Engineer: How does an antibody grip a surface where greasy side chains sit among charged ones? It has to cover the former without stranding the latter away from water. The target is a phage tail assembly protein from Betaproteobacteria.

Target sequence: MQEMIKLSTAIKLNDVLVNQLQLREPTVGDQLDVQVLGKSDAEREQLMFARLCDCAPNDLRQLTLRDYKKLQDAYFRLLSDDREP

Starting antibody Fv: VH: EVQLQESGPSLVKPSQTLSLTCSVTGDSVSRRLWSWIRKFPGNKLEYMGYIHRNGAYLYHPSLKSRISITRDTSKNQHYLQLSSVTTEDTATYYCANGFAYYWGEGTLVTVSA VL: DIVLTQSPATLSVTPGDSVSLSCRASQSVSKLLHWYQQKSHESPRLLIKYATTLMSGIPSRFSGSGSGTDFTLSINSVETEDFGMYFCQQLSFSGITFGGGTKLEIK

Here is the predicted structure of the unmutated complex.
Amino acid sequence: MQEMIKLSTAIKLNDVLVNQLQLREPTVGDQLDVQVLGKSDAEREQLMFARLCDCAPNDLRQLTLRDYKKLQDAYFRLLSDDREP
Amino acid sequence: EVQLQESGPSLVKPSQTLSLTCSVTGDSVSRRLWSWIRKFPGNKLEYMGYIHRNGAYLYHPSLKSRISITRDTSKNQHYLQLSSVTTEDTATYYCANGFAYYWGEGTLVTVSA
Amino acid sequence: DIVLTQSPATLSVTPGDSVSLSCRASQSVSKLLHWYQQKSHESPRLLIKYATTLMSGIPSRFSGSGSGTDFTLSINSVETEDFGMYFCQQLSFSGITFGGGTKLEIK
Repeated sequence: MQEMIKLSTAIKLNDVLVNQLQLREPTVGDQLDVQVLGKSDAEREQLMFARLCDCAPNDLRQLTLRDYKKLQDAYFRLLSDDREP
Repeated sequence: EVQLQESGPSLVKPSQTLSLTCSVTGDSVSRRLWSWIRKFPGNKLEYMGYIHRNGAYLYHPSLKSRISITRDTSKNQHYLQLSSVTTEDTATYYCANGFAYYWGEGTLVTVSA
Repeated sequence: DIVLTQSPATLSVTPGDSVSLSCRASQSVSKLLHWYQQKSHESPRLLIKYATTLMSGIPSRFSGSGSGTDFTLSINSVETEDFGMYFCQQLSFSGITFGGGTKLEIK
């Protein structure tokens, strides 16, 4: 399951400007890895989102706070599967 | 429609392990995220944790040394285990789908000597 | 942990009054805030998800607003069936927490 996030401000990934990010559903491995690697909840979140977007954690530092909030919202929608049963 | 029903003991002694079962109908346990939430006397709600369809889990920090949330897809059930209970664990326990789209009926668990 | 502070703790109103219930977060939670109603002897019911989205089957007199730290649940023209407890909930990596609740009661 994936969700596309449209960015209000484009960012540069691998020397290419992008105006959207694709978030995939997190796996058990993702959650276990960020728990070990992250030292704070904020760092674990950044590490998780970078993994789900298939980018480096530093790439996410380019996001405006407005666009970062879109990732936060999408993450919990992907976890909850907001579709009706 | 999705229905959730908690079952388990209504009385547990201090230091024992509280074990509750959530039986799910109308949906598959293997396809959703499933939560446990409790309501203390005085109307205080606490989100205890979840188990995700992919096997990932998250526990409330104050509980993570004592809590286990698991599932059995063949029985279409998920479970709460809370070890080393005290009278402060007296609460109504709810299972829920998501964070929380549907709630079970709740079961009162009293921890008393 | 992100603390959600609900105010007032108790709100006494007459049916037909319009009311606003406040939920304030200690840190920004974006729009990741849900509102629940719990009537006596019932389980909580999700009213509004993601700050503003009214759940199917919930009367249109309920609405939610806010983003970041300040959120409001509004009930336009309270009906007798609306009395009970109201809780807000936030979702974040620092944890999932509920507010302390607002009791809506008949004056």

Analyst: That takes a match in both shape and polarity. Every structure and binding outcome here comes from computation, with no measurement behind it. Numbering runs sequentially along each chain rather than by an antibody scheme.

Engineer: The first step is heavy-chain N54->S. The asparagine hydrogen-bonds to the backbone of target P26. What happens?

Analyst: Predicted binding is about the same, so the starting sequence remains the working design. The shorter serine only grazes target P26 and V28, suggesting that the bond matters little in this setting.

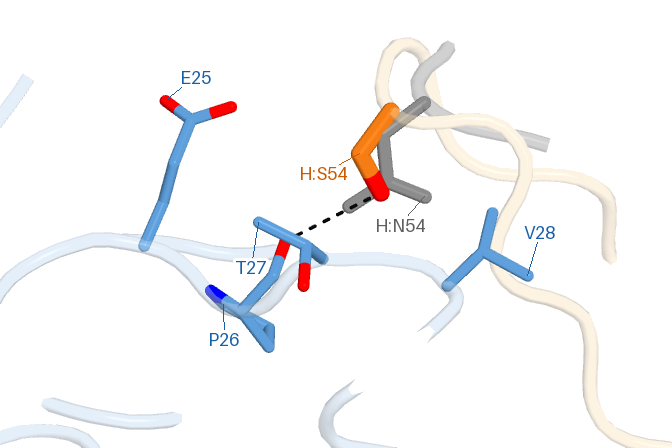
Heavy-chain N54->S near target E25, P26, T27 and V28, with the old side chain gray, the new one orange and target residues blue. These views use one predicted model apiece and draw its polar contacts as dashes; the discussion ignores those that don't recur across predictions.

Engineer: Next come heavy-chain Y57->Q and L58->M with light-chain S30->G. The tyrosine's backbone bonds to target Q31, which the leucine brushes, while the serine touches target K69 and bonds to D73.

Analyst: The prediction hardly moves, and none is kept. The bond to target Q31 survives, as backbone bonds can when side chains change, and methionine still brushes it. Glycine only skims target D73. Heavy-chain R53 also loses its salt bridge to target D81, and light-chain Y50 its packing against target D82.

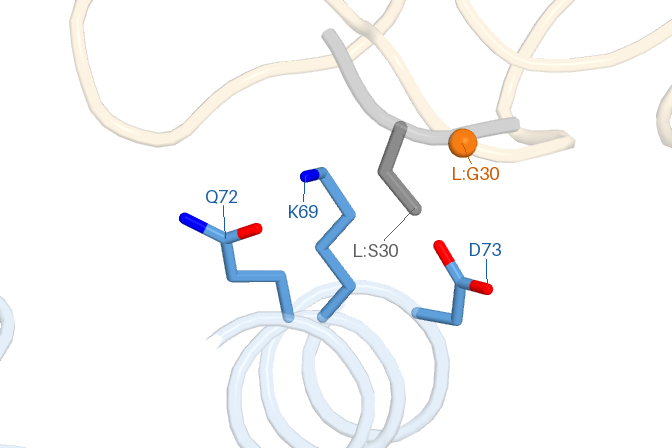
Light-chain S30->G near target K69, Q72 and D73.

Engineer: What about heavy-chain L33->H with light-chain K49->R and Y50->E? The leucine rests on target L79, the lysine grazes target D82, and the tyrosine lies against target R77 and D82, bonding to the latter.

Analyst: Predicted binding is weaker, with no reliable placement, and the set is dropped. Polar histidine beside a leucine, or glutamate beside an aspartate, could be responsible, but their effects can't be separated.

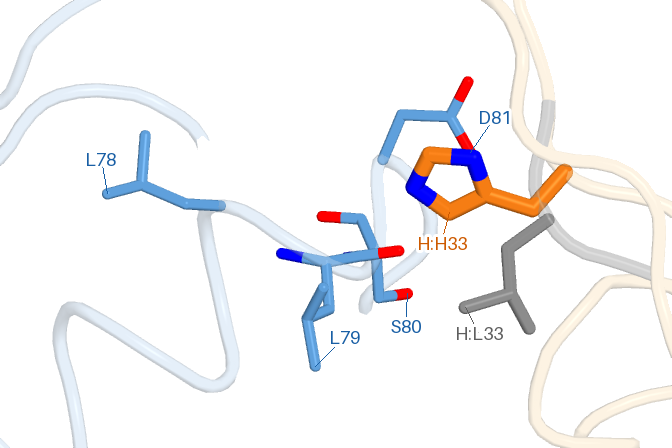
Heavy-chain L33->H near target L78, L79, S80 and D81.

Engineer: And light-chain S94->P, in CDR-L3, where serine sits against target D41?

Analyst: That is computed to be unfavorable, so serine stays. The bound arrangement becomes uncertain, perhaps because proline restricts the loop's backbone.

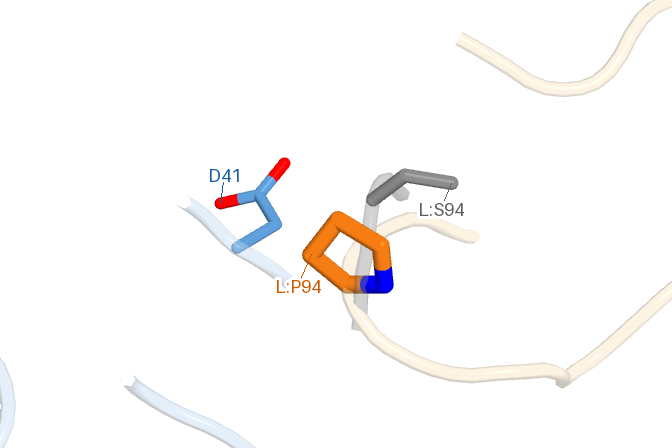
Light-chain S94->P, laid onto the earlier design's pose, beside target D41.

Engineer: Light-chain L32 lies against target D73 and F76. How does L32->W fare?

Analyst: It is predicted to bind worse and is discarded. No dependable contacts emerge; tryptophan may be too bulky for the space leucine fills.

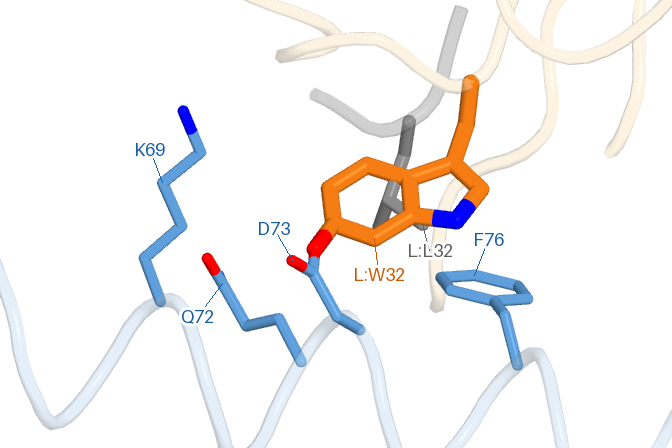
Light-chain L32->W near target K69, Q72, D73 and F76.

Engineer: This step combines light-chain L32->F, Y50->F and F93->Q. The leucine meets target D73 and F76, the tyrosine target R77 and D82, and the phenylalanine target R44, E45, M48 and Y75.

Analyst: Together they are predicted to diminish binding, and the working design stands. The complex is poorly defined. Added bulk, a missing hydroxyl or a lost aromatic ring could each contribute.

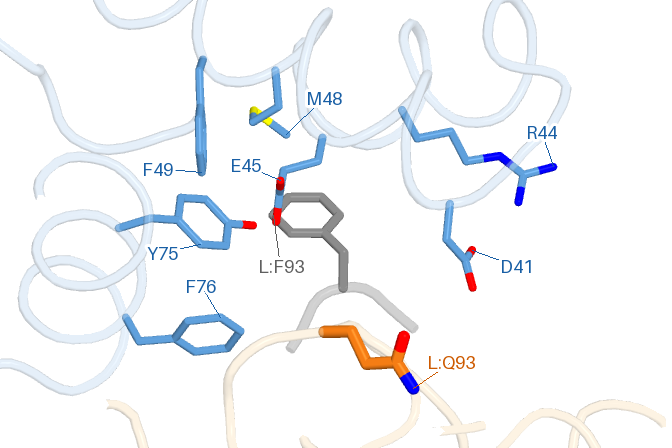
Light-chain F93->Q, laid onto the earlier design's pose, near target R44, E45, M48 and Y75.

Engineer: Now heavy-chain R32->K with light-chain S30->N and K31->R. The arginine pairs with target D81 but sits near the like-charged target R83. The serine contacts target K69 and D73, and the lysine brushes that aspartate.

Analyst: Predicted binding is stronger, and all three enter the working design. Light-chain N30 lies against target K69 and D73 and hydrogen-bonds to Q72 and D73, while the other new residues make no lasting contact. Light-chain K49 gains a salt bridge to target D82, and light-chain Y50 leaves target R77. The added polar bonds or relief of charge repulsion may help, though no single mutation can take the credit.

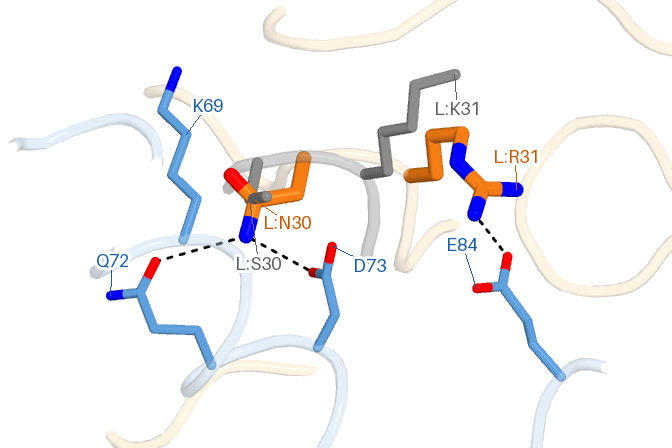
Light-chain S30->N and K31->R near target K69, Q72, D73 and E84.

Engineer: Light-chain L91 presses on target F76. What does L91->I do?

Analyst: It is computed to be unfavorable, so leucine remains. The new contacts are uncertain. With size and greasiness unchanged, branching nearer the backbone may be what spoils the fit.

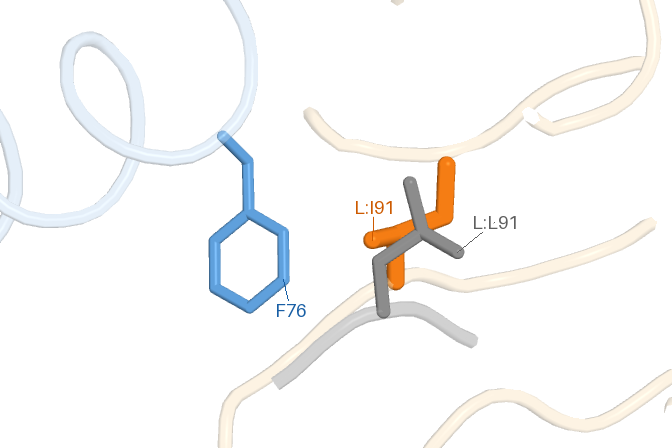
Light-chain L91->I beside target F76.

Engineer: And heavy-chain L33->F, where leucine meets target L79?

Analyst: Predicted binding is much weaker, without a trustworthy arrangement, and the mutation is dropped. The earlier histidine also put a ring here, though among other changes, so this spot may lack room for one.

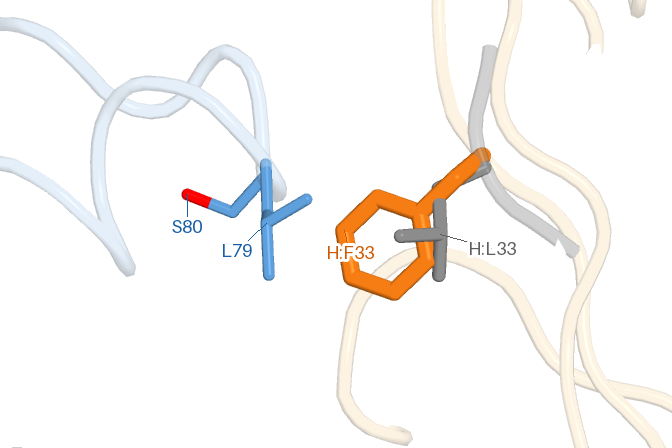
Heavy-chain L33->F near target L79 and S80.

Engineer: In the working design, heavy-chain Y101 touches and hydrogen-bonds to target D82. What follows from Y101->E?

Analyst: Predicted binding is essentially unchanged, and tyrosine is retained. Glutamate has no persistent contact, so the tyrosine's bond appears dispensable, possibly because light-chain K49 and Y50 also engage that aspartate.

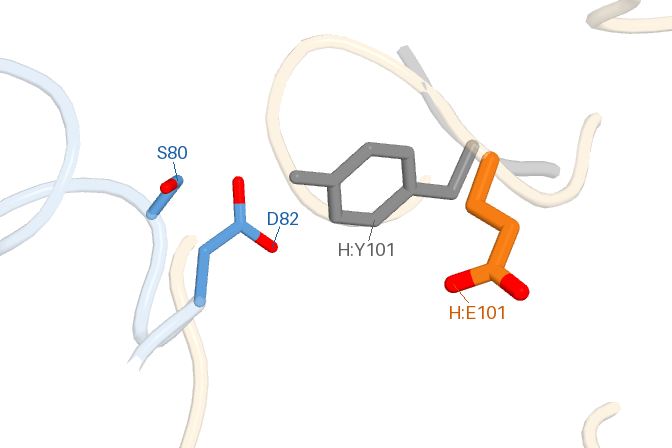
Heavy-chain Y101->E near target S80 and D82.

Engineer: Next is light-chain F93->N alone. The ring sits among target R44, E45, M48 and Y75.

Analyst: That is predicted to bind far worse and isn't kept. No clear complex emerges. A small amide probably can't replace a ring that covers methionine, tyrosine and the carbon stems of charged side chains, and the same would apply to the earlier glutamine.

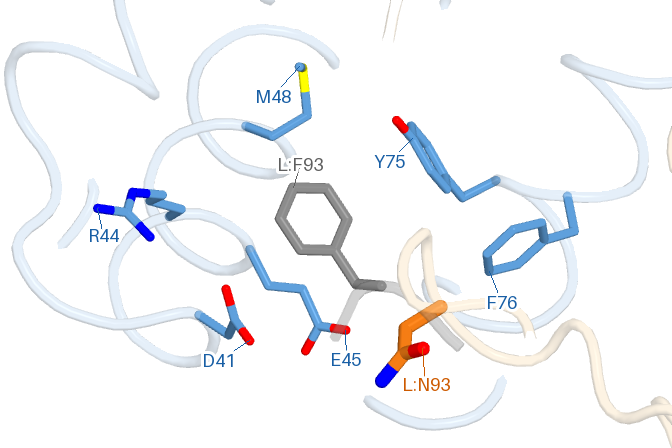
Light-chain F93->N, laid onto the earlier design's pose, near target R44, E45, M48 and Y75.

Engineer: Its neighbor, light-chain S92, lightly brushes target F76. What about S92->P?

Analyst: It is computed to be strongly unfavorable, so serine stays. The placement is unreliable, but proline might distort the loop that presents light-chain L91 and F93 on either side.

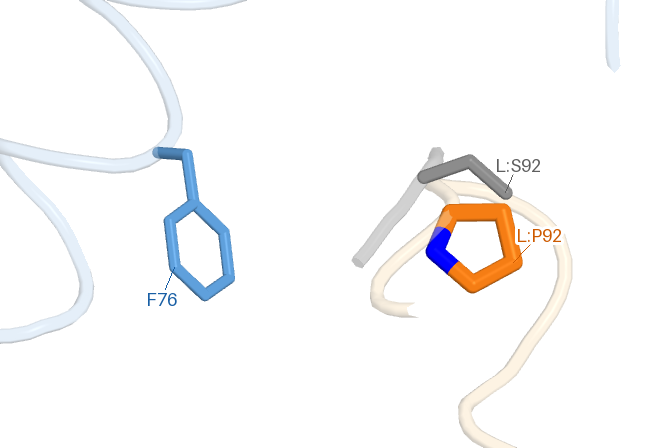
Light-chain S92->P beside target F76.

Engineer: Then light-chain N30->K, Y50->N and S92->A. The asparagine contacts target K69, Q72 and D73, the tyrosine bonds to target S80 and D82, and the serine skims target F76.

Analyst: The set is predicted to diminish binding sharply and is rejected. Its contacts can't be read with confidence. Lysine might repel target K69, and asparagine might fall short of the tyrosine's partners, but neither effect is isolated.

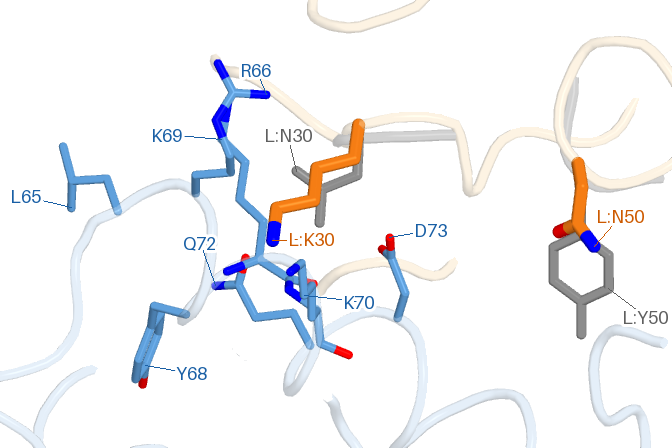
Light-chain N30->K and Y50->N, laid onto the earlier design's pose, with target residues including K69, K70, Q72 and D73.

Engineer: Heavy-chain N54->S comes up again, now in the current working design. The asparagine still bonds to the backbone of target P26.

Analyst: This time it is predicted to boost binding, and it is carried forward. Serine now keeps that backbone bond, while heavy-chain A56 eases away from target V28. The retained bond may explain the difference from the first step, though it doesn't show why serine beats asparagine. A mutation's effect can depend on the surrounding sequence.

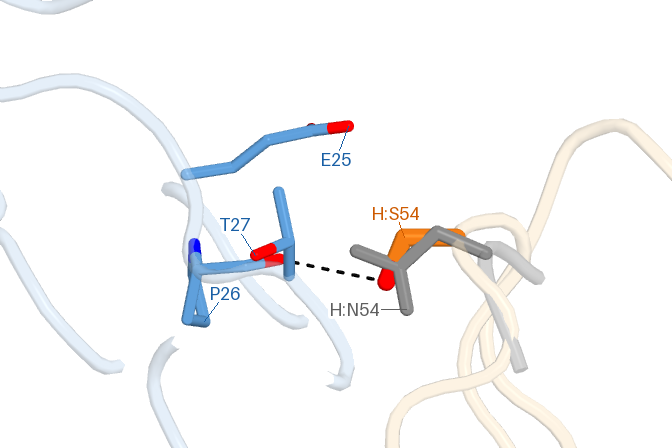
Heavy-chain N54->S near target E25, P26 and T27.

Engineer: Heavy-chain A56 now only grazes target T27, V28 and Q31. How does A56->V do?

Analyst: Predicted binding is much stronger, and valine joins the working design. It nestles against target P26 and T27, and heavy-chain R53 gains a salt bridge to target D81. The extra methyl groups probably fill a gap and may steady CDR-H2.

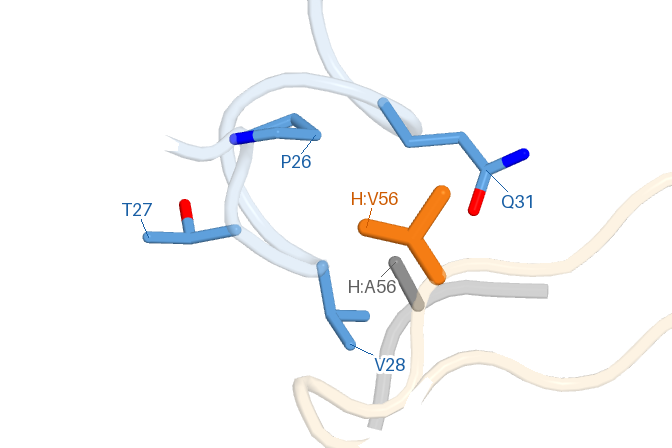
Heavy-chain A56->V near target P26, T27, V28 and Q31.

Engineer: What of light-chain M55->E? The methionine has no consistent contact with the target.

Analyst: It is computed to be about neutral and is left out. Glutamate also stays clear of the target, which likely explains this, although light-chain N30 picks up packing against target D73.

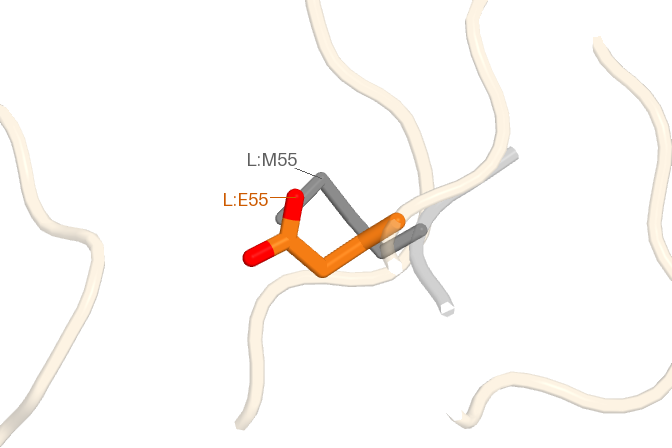
Light-chain M55->E, with no target residue close enough to be drawn.

Engineer: Consider heavy-chain K32->H with light-chain N30->E and S94->K. The lysine brushes target D81, the asparagine touches target K69 and bonds to Q72 and D73, and the serine rests on target D41.

Analyst: The combination is predicted to bind far worse and is set aside. Its geometry is unresolved. Glutamate could repel target D73, or lysine could crowd the serine's spot, but the blame can't be assigned.

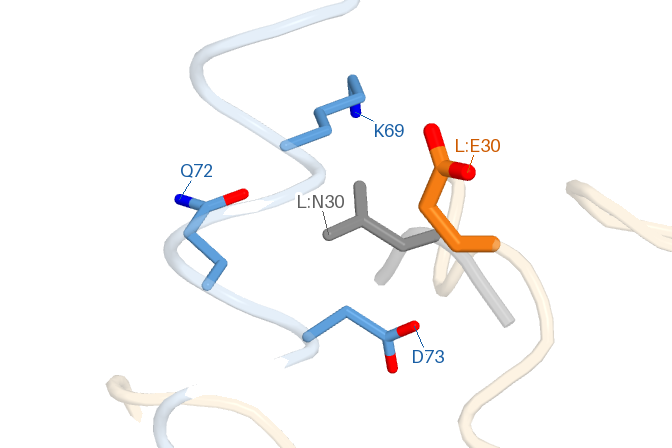
Light-chain N30->E near target K69, Q72 and D73.

Engineer: And heavy-chain H52->V and Y101->N with light-chain L91->W? The old residues meet target L79, D82 and F76, respectively.

Analyst: Predicted binding is far weaker, with no settled placement, and none is adopted. Tryptophan may crowd target F76, and valine may cover target L79 poorly. The tyrosine's loss is a less likely cause, since glutamate is tolerated there.

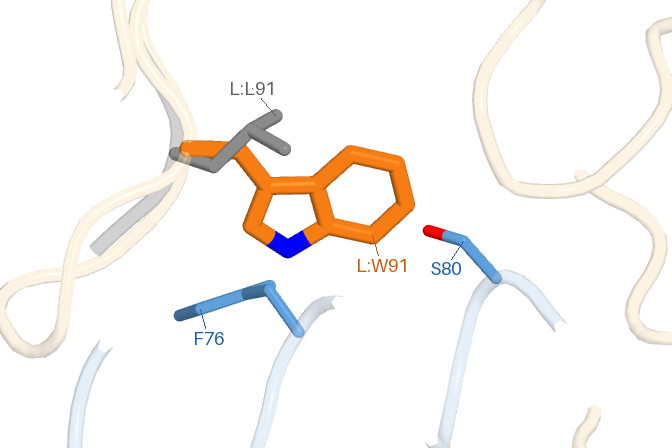
Light-chain L91->W, laid onto the earlier design's pose, near target F76 and S80.

Engineer: Which design comes out best overall?

Analyst: The one carrying heavy-chain R32->K, N54->S and A56->V with light-chain S30->N and K31->R. It is predicted to bind far better than the start, and its interface is modelled with confidence.

Final sequence: VH: EVQLQESGPSLVKPSQTLSLTCSVTGDSVSRKLWSWIRKFPGNKLEYMGYIHRSGVYLYHPSLKSRISITRDTSKNQHYLQLSSVTTEDTATYYCANGFAYYWGEGTLVTVSA VL: DIVLTQSPATLSVTPGDSVSLSCRASQSVNRLLHWYQQKSHESPRLLIKYATTLMSGIPSRFSGSGSGTDFTLSINSVETEDFGMYFCQQLSFSGITFGGGTKLEIK

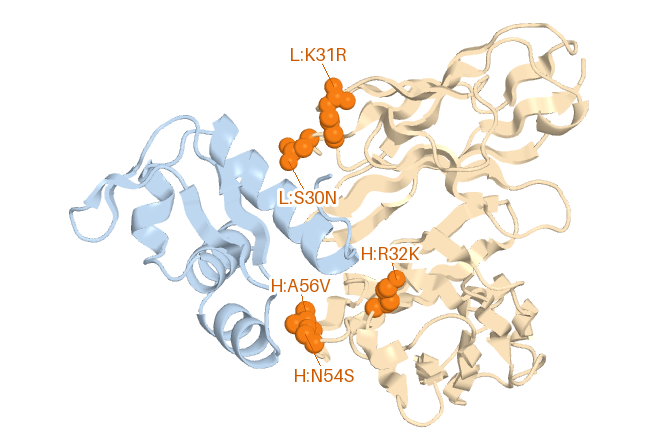
The whole final complex, with the target pale blue, the binder pale orange and side chains that differ from the start as orange spheres.

Engineer: So what does this target want from a binder?

Analyst: The predictions favor a closely fitted hydrophobic center. Heavy-chain L33 and H52 cover target L79, light-chain L32 and L91 cover target F76, and heavy-chain F99, never varied, spans both. Light-chain F93 supplies an aromatic ring against target M48 and Y75, and a compact branched side chain, heavy-chain V56, suits target P26 and T27.

Around that center, they favor polar partners: heavy-chain S54 for the backbone of target P26, and a neutral amide, light-chain N30, for target Q72 and D73, though its benefit is never isolated. Positive side chains meet the acids, with heavy-chain R53 at target E25 and D81 and light-chain K49 at target D82.

They disfavor swapping the central leucines for rings, isoleucine at light-chain 91, a polar amide at light-chain 93, and proline at light-chain 92 or 94. Charge at light-chain 30 and loss of light-chain Y50 also look risky, although that evidence comes only from combined mutations.